The target is a cupin type-2 domain-containing protein from Betaproteobacteria, possibly a single domain of it. The site spans its N-terminal loop, a stretch of strand with the loop that follows, and a nearby helix.

Target sequence: MEHPKGYVRRIVTGHDAEGNAIVTHDGAAPSVHSNPLRVGFYLTNLWHTDAMPAPIDNSPDTTSRPLQLEPPKNGTVVRIIEFGPEGEWLHKLAQNEAKSVFGSMGTNKASTYEAGAHPLMHRTETVDYAVVLEGEIYLVLDKEERLMKQGDFLVERGTNHAWSNRSGKPCKMLFVLIDGKFDPEIQKRF

Starting design, a 93-residue minibinder: SRELFRRILQELAAERGLEAEPAPSPDFPGVETYAVRPDPDVSDDEDDADLYLNVYVLIPDDDDEEAIEFIREQAETSVEIAVEYVEEARRRR

This is the structural model for those sequences.
């Protein structure tokens, strides 16, 4: 069994000059990212929308931009993340290194790590839809955890969380992050 | 440092038939991004031109032996990851 390798075939459709449905891209998704400090981790952005309602146009490939964990303001991002087994690399993370993991994904404030918590605890101001495509993984929250198996679906409403792959095997997940806005009464609690 | 990492990465990539080029990077201190791909001077396959892996690395401020080793380890791992990605992408297409 080989480790996750980051390849995702992406098909994108659009319209020709006469308005007929066509395929504009079919091949390896180009926005694939990895980090040598995070063994077996691959993040592949598949598309972005930059407004709500989403523009339906013939724009260039919206993944031609630097990696950013959060979606565009008032927009969305859809991605596939492959999580390698949680192993030796996690045990070596210090607090500053945990923040660097998220910095490499374009965010300097997502990390919420505190001593005694999972080192990759983080929060974004988003509503996320997520599903396990292959393997299994733990969703880690502040006071509880849930094992998610293939086909299990998550609606995550801006909650502090981490992903913990304790299975010894790769886990592949689909994520859609939707730019959101916290209720101020909830936001002041954290 | 940044220039040291680039040189090491490019040398190691070339040894494996790959090339590494700076790529657009997040605006975060110490983070650098490189696109690693099959070297067009080595690869005969036109379809390889569209394969690349973006590798995000952390460049330390320090210049001591630990920082140099950290940089070297990241470069070595980045090349191995890129080799594995390219091999998988070729198999799948």
């Amino acid at each position: 069994m080989e480790h996750p390798k980051g390849y995702v075939r992406r098909i994108v459709t659009g319209h020709d000059a006469e308005g007929n449905a066509i395929v504009t891209h079919d091949g390896a998704a180009p926005s694939v990212h990895s980090n040598p400090l995070r063994v077996g981790f691959y993040l592949t952005n598949l598309w972005h929308t930059d407004a709500m309602p989403a523009p339906i146009d013939n724009s260039p490939d919206t993944t031609s931009r630097p990696l950013q964990l959060e979606p565009p303001k008032n927009g969305t991002v859809v991605r596939i993340i492959e999580f390698g087994p949680e192993g030796e690399w996690l045990h070596k993370l210090a607090q500053n290194e945990a923040k660097s993991v998220f910095g490499s994904m374009g965010t300097n404030k997502a990390s919420t790590y505190e001593a005694g918590a999972h080192p990759l605890m983080h929060r974004t101001e988003t509503v996320d839809y997520a599903v396990v495509l292959e393997g299994e993984i733990y969703l880690v929250l502040d006071k509880e955890e849930r094992l998610m198996k293939q086909g299990d679906f998550l609606v995550e409403r801006g909650t502090n969380h981490a992903w913990s792959n304790r299975s010894g095997k790769p886990c592949k997940m689909l994520f859609v992050l939707i730019d959101g806005k916290f209720d101020p009464e909830i936001q002041k609690r954290f | 440092s940044r220039e040291l990492f680039r040189r090491i990465l490019q040398e190691l990539a070339a040894e494996r038939g790959l090339e590494a080029e700076p790529a657009p990077s997040p605006d975060f201190p110490g983070v650098e991004t490189y696109a690693v791909r099959p070297d067009p001077d080595v690869s005969d396959d036109e379809d390889d031109a569209d394969l690349y892996l973006n590798v995000y690395v952390l460049i330390p401020d320090d210049d001591d032996e630990e920082a140099i080793e950290f940089i070297r380890e990241q470069a070595e791992t980045s090349v191995e990851i890129a080799v594995e990605y390219v091999e998988e992408a070729r198999r799948r297409r």

All structures and binding changes here are computed from modelled interfaces, not measured. Every substitution is in the binder, and each variant is built on the running best and compared with it.

## Variant 1: L58V and Y85K

Binder L58, in strand 3, touches target S100. Binder Y85, in helix 3, lies against target G6, Y7 and V32. Would L58V with Y85K compromise the binder's hold?

Prediction: Yes, severely, and the starting design stays.

No reliable bound arrangement emerges. Valine shortens one contact and lysine puts a flexible, charged chain in place of a ring, so either could be responsible.

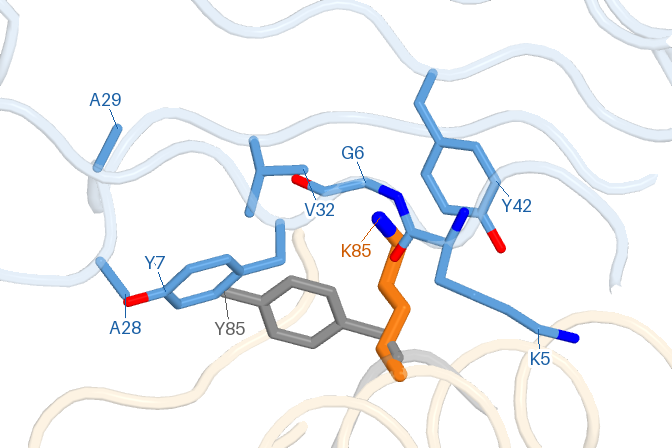
Y85K overlaid on the earlier pose near target G6, Y7 and V32, with the old side chain gray, the new one orange and target residues blue. Throughout, dashed lines are the polar contacts of just the one model drawn; the text goes by what most predictions agree on, which may be fewer bonds.

## Variant 2: N54Y

Binder N54, in strand 3, makes backbone hydrogen bonds with target V32 and S34 and touches H33. Its side chain also bonds to the V32 backbone. Does N54Y reduce the hold?

Prediction: Yes, the hold is greatly reduced, and the variant is dropped.

The model cannot place the binder with confidence. Losing the asparagine's side-chain hydrogen bond may be costly in this setting.

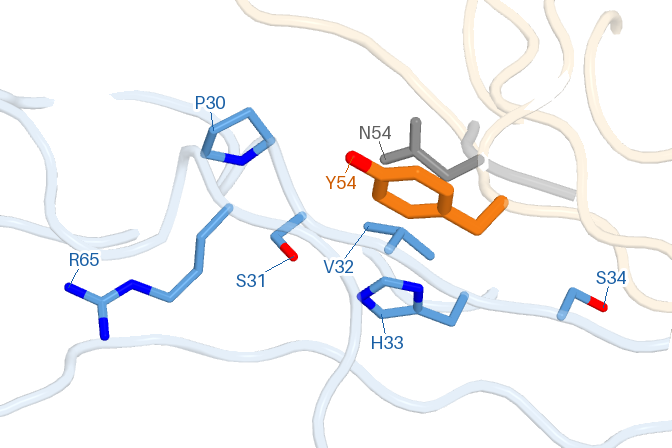
N54Y beside target V32, H33 and S34.

## Variant 3: Y85I

Here only binder Y85 changes, the ring against target G6, Y7 and V32. Can Y85I be regarded as beneficial for engagement?

Prediction: No, it is highly detrimental and is set aside.

The binding geometry becomes uncertain. Hydrophobicity alone seems insufficient: a flat ring can lie close to a glycine backbone, as branched isoleucine probably cannot.

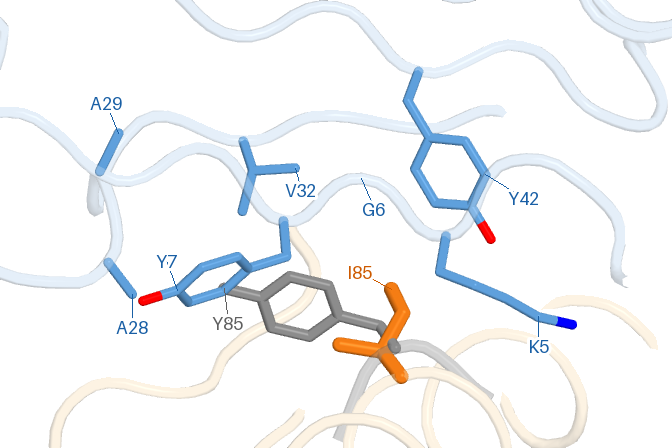
Y85I overlaid on the earlier pose near target G6, Y7 and V32.

## Variant 4: F28S and E88W

Binder F28, in a loop, touches target G103 and N108, while binder E88, in helix 3, touches target K5. Is the variant with F28S and E88W a stronger binder or a weaker one?

Prediction: Neither; it binds about equally, and the starting design stays.

S28 still meets G103 and hydrogen-bonds to N108. W88 spreads across target E2 through K5, and binder R91 gains a salt bridge to E2, but binder L53 loses target Y42. Gains and losses may cancel.

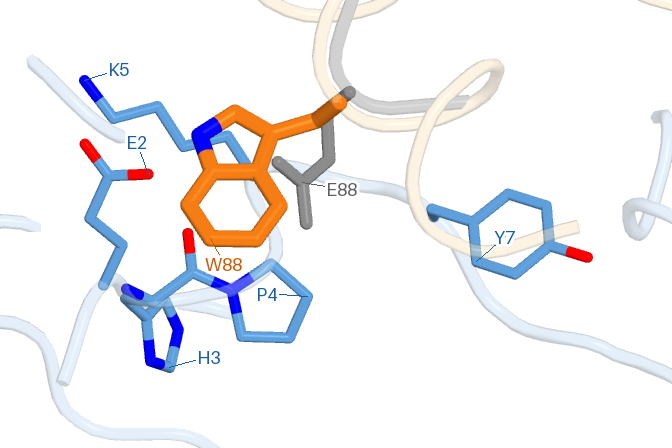
E88W beside target E2, H3, P4 and K5.

## Variant 5: N54Y and A89V

Binder N54 pairs with target V32 and S34, and binder A89, in helix 3, touches target Y7. Is binding impaired by N54Y with A89V?

Prediction: Not at all; it is enhanced, and both substitutions enter the new running best.

Y54 keeps the backbone pairing and the H33 contact, while V89 reaches target A28 as well as Y7. Since N54Y alone scores so poorly, A89V makes the difference, perhaps by seating the helix more snugly. Whether the tyrosine contributes anything is unknown, as A89V is not tested alone.

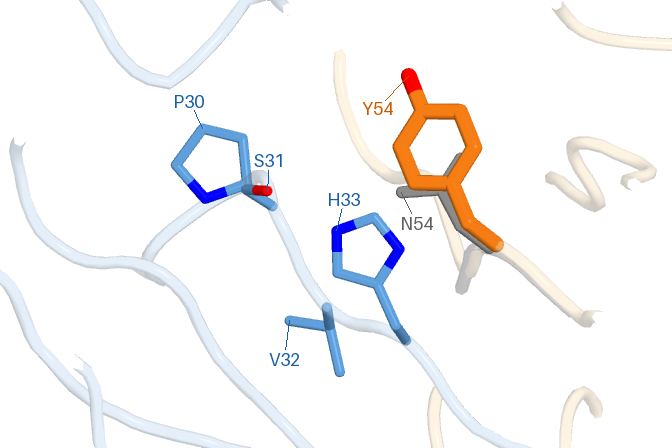
N54Y beside target P30, S31, V32 and H33.

## Variant 6: E88D

In the running best, binder E88 rests against target P4 and Y7. How would you characterise the impact of E88D on the bound state?

Prediction: The bound state is destabilised, so E88 stays.

D88 only grazes target P4 and K5. The charge is unchanged but the chain is one carbon shorter, suggesting that reach matters, consistent with the tolerance of tryptophan here.

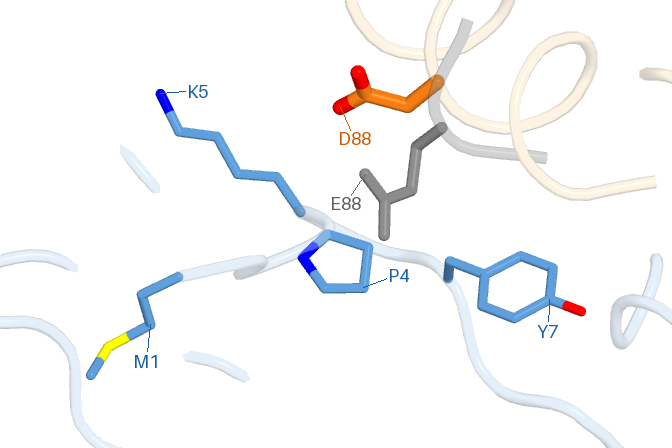
E88D beside target P4, K5 and Y7.

## Variant 7: L53P

Binder L53, in strand 3, sits against target V32. Would L53P compromise the hold?

Prediction: Yes, drastically, and L53 is retained.

No dependable complex is found. Proline lacks a backbone NH and restricts the chain, which probably distorts the strand just where it pairs with the target.

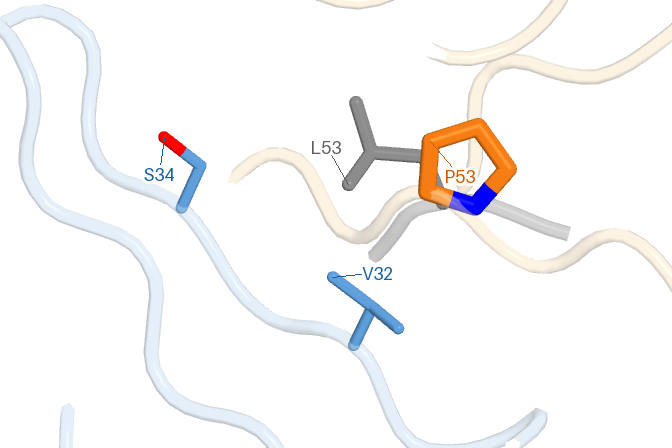
L53P overlaid on the earlier pose near target V32 and S34.

## Variant 8: F28W and Q74E

Binder F28 now touches target K99, S100, G103 and N108. Binder Q74, in helix 3, touches target P36 and L37. Do F28W and Q74E together reduce the hold?

Prediction: Yes, sharply, and neither is kept.

The binder's placement is uncertain. Tryptophan may crowd the target helix, or glutamate may bring an unwelcome charge to a nonpolar patch; this pair cannot tell us which.

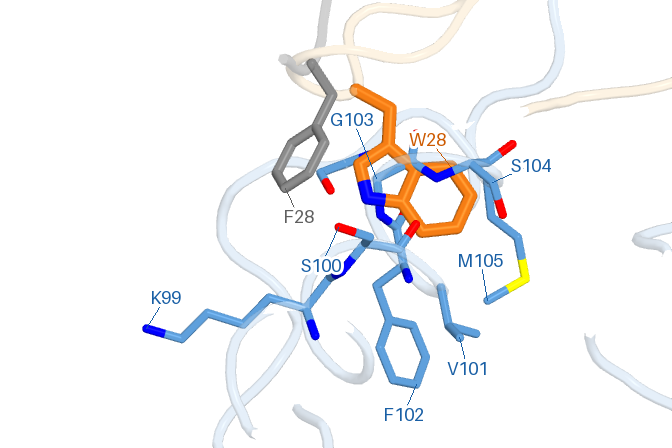
F28W overlaid on the earlier pose near target K99, S100 and G103.

## Variant 9: F28I and L58K

Binder F28 lies along the target helix, and binder L58 meets it at S100. Can F28I with L58K be regarded as beneficial?

Prediction: No, it is detrimental, and the running best stands.

I28 touches target G103, G106 and T107, giving up K99, S100 and N108, while K58 hardly reaches S100. Thinner coverage of the helix may explain the loss, though neither substitution is isolated.

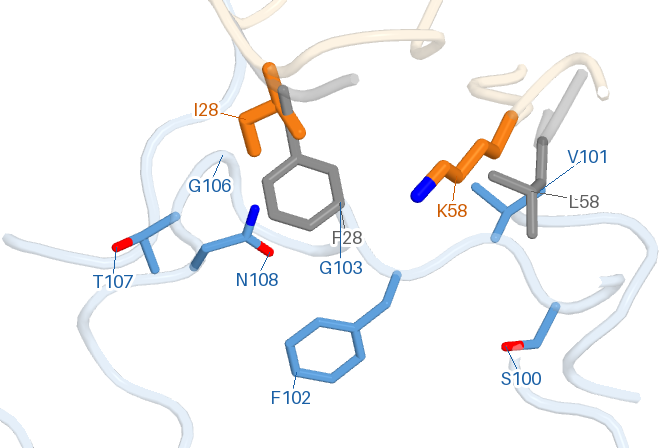
F28I and L58K near target S100, G103, G106 and T107.

## Variant 10: L53W and V55L

In strand 3, binder L53 touches target V32 and binder V55 touches target P36. Do L53W and V55L give a stronger binder or a weaker one?

Prediction: A much weaker one, which is discarded.

The model settles on no convincing complex. Both side chains grow, and either might push the paired strands apart.

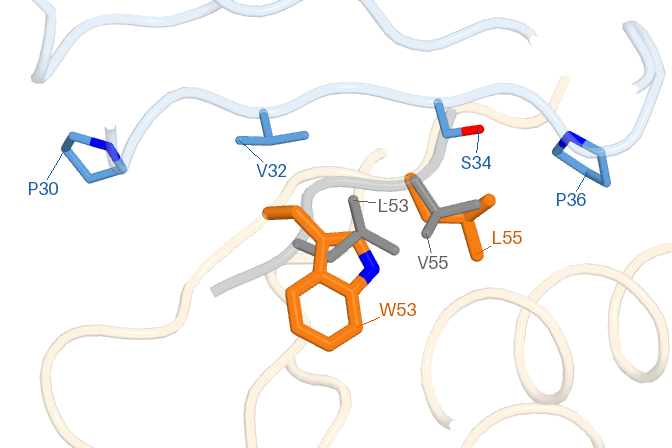
L53W and V55L overlaid on the earlier pose near target V32, S34 and P36.

## Variant 11: L53V and Y85L

Binder L53 and Y85 both touch target V32, and Y85 also covers target G6. Is binding impaired by L53V with Y85L?

Prediction: Yes, heavily, so both original residues stay.

No trustworthy pose results. Losing the ring could be enough, as with Y85I, but the shorter valine may also leave V32 poorly covered.

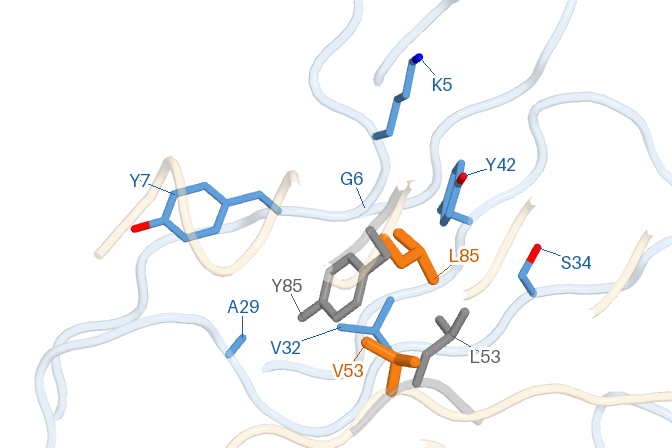
Y85L and L53V overlaid on the earlier pose near target G6, Y7 and V32.

## Variant 12: Y56S

Binder Y56, in strand 3, hydrogen-bonds to target H33, touches H33, L67 and S104, and pairs its backbone with S34. What does Y56S do to the bound state?

Prediction: It greatly stabilises it, and this variant becomes the running best.

S56 keeps the S34 pairing and S104 contact but gives up H33 and L67. Binder F70 gains target E97, while binder P26 loses target G106. The contacts alone do not explain so large a gain; perhaps removing the bulky ring lets the surfaces settle together.

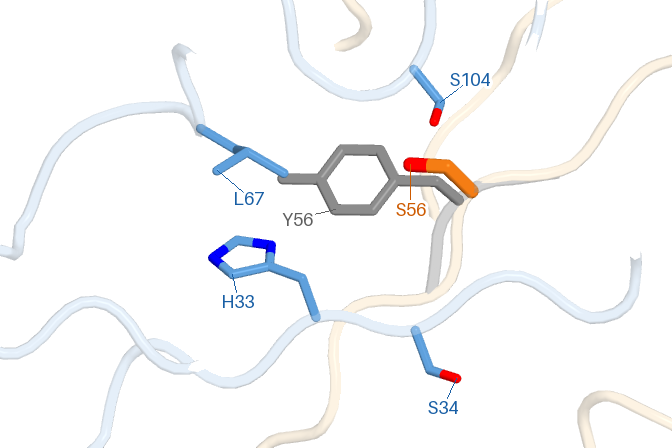
Y56S beside target H33, S34, L67 and S104.

## Variant 13: R6E

Binder R6, in helix 1, makes no lasting contact with the target. Would R6E compromise the hold?

Prediction: Unlikely; the hold stays about the same, and R6 remains.

E6 makes no stable contact either, so the charge reversal is probably too remote to matter.

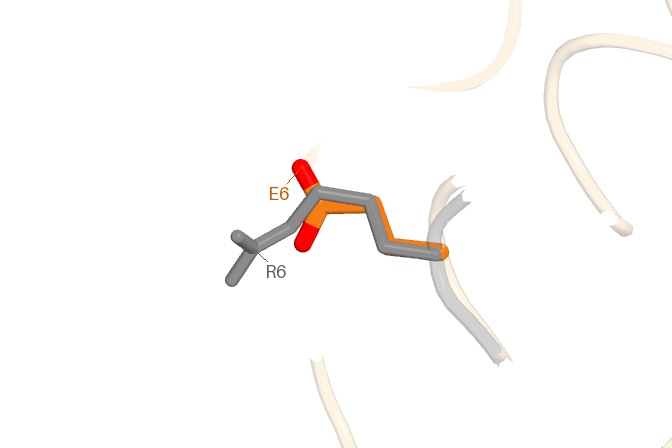
R6E, with no target residue close enough to draw.

## Variant 14: I8L

Binder I8, also in helix 1, has no consistent target partner. Does I8L reduce the hold?

Prediction: No, the hold is essentially unaffected, and I8 stays.

L8 likewise stays clear of the target, and exchanging similar hydrophobic residues probably disturbs little.

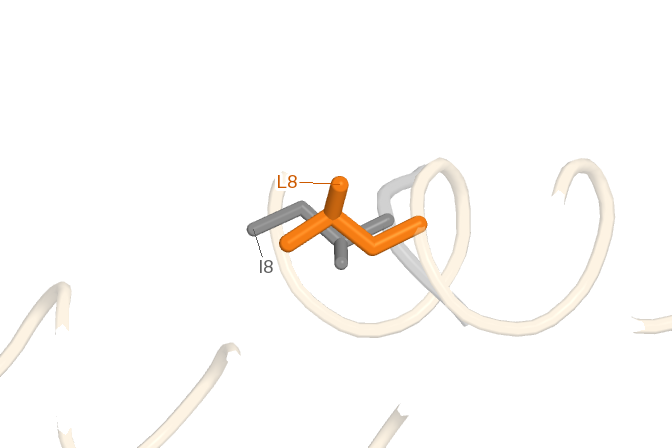
I8L, with no target residue near enough to show.

## Variant 15: L58F and Y85H

Binder L58 now touches target E97 and S100, and binder Y85 covers target G6 and V32. Can L58F with Y85H be regarded as beneficial?

Prediction: No, it is roughly neutral, and the running best is unchanged.

Both new residues keep those contacts, and H85 adds a hydrogen bond to the target's K5 backbone. Histidine is the only replacement tried here that retains a flat ring, which may be why it is tolerated.

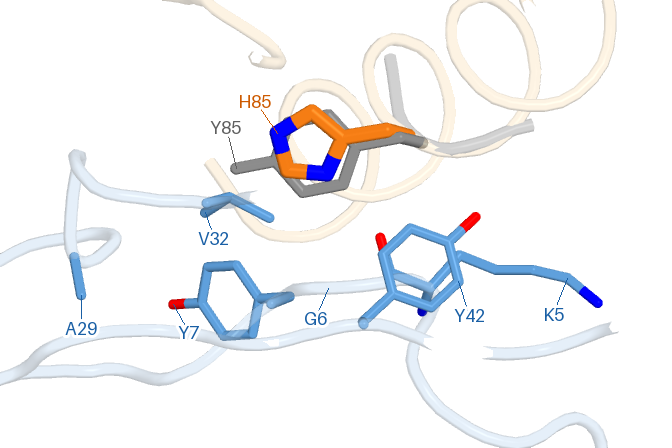
Y85H beside target K5, G6, Y7 and V32.

## What this target wants

The overall best is variant 12, carrying N54Y, Y56S and A89V. It is predicted to bind far better than the start, with a confidently modelled interface.

Final design: SRELFRRILQELAAERGLEAEPAPSPDFPGVETYAVRPDPDVSDDEDDADLYLYVSVLIPDDDDEEAIEFIREQAETSVEIAVEYVEEVRRRR

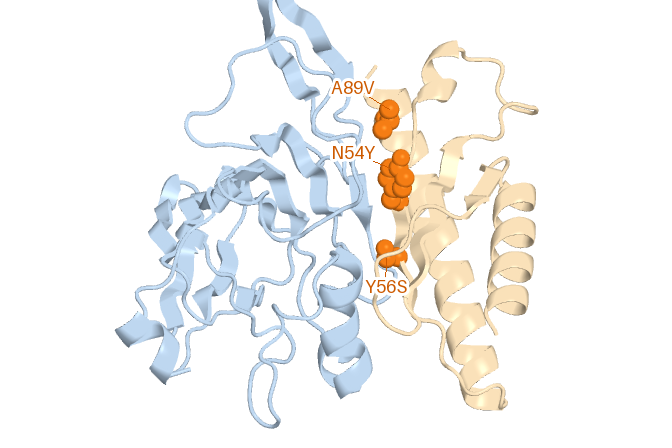
The final complex, target pale blue and binder pale orange, with side chains that differ from the start as orange spheres.

The predictions favor an intact strand 3, with the backbones of binder positions 54 and 56 pairing with target V32 and S34. They favor small serine at 56, and tyrosine at 54 only alongside valine at 89, which sits against target Y7. Binder L53 and V55 are best left on target V32 and P36, since every variant altering them scores far worse.

On helix 3, the model prefers a flat ring at 85 over target G6 and V32, and enough length at 88 to reach target P4. Binder Q74 against target P36 and L37, and the salt bridge from binder E84 to target K5, persist from start to finish. Facing the target helix, leucine or phenylalanine suits binder position 58, and phenylalanine or possibly serine suits 28.

The clearest choices to avoid are proline at 53, isoleucine at 85 and aspartate at 88. Extra bulk at 28, 53 or 55 and new charges at 58, 74 or 85 are suspect, though tested only in pairs. The helix 1 substitutions tried offer no predicted gain.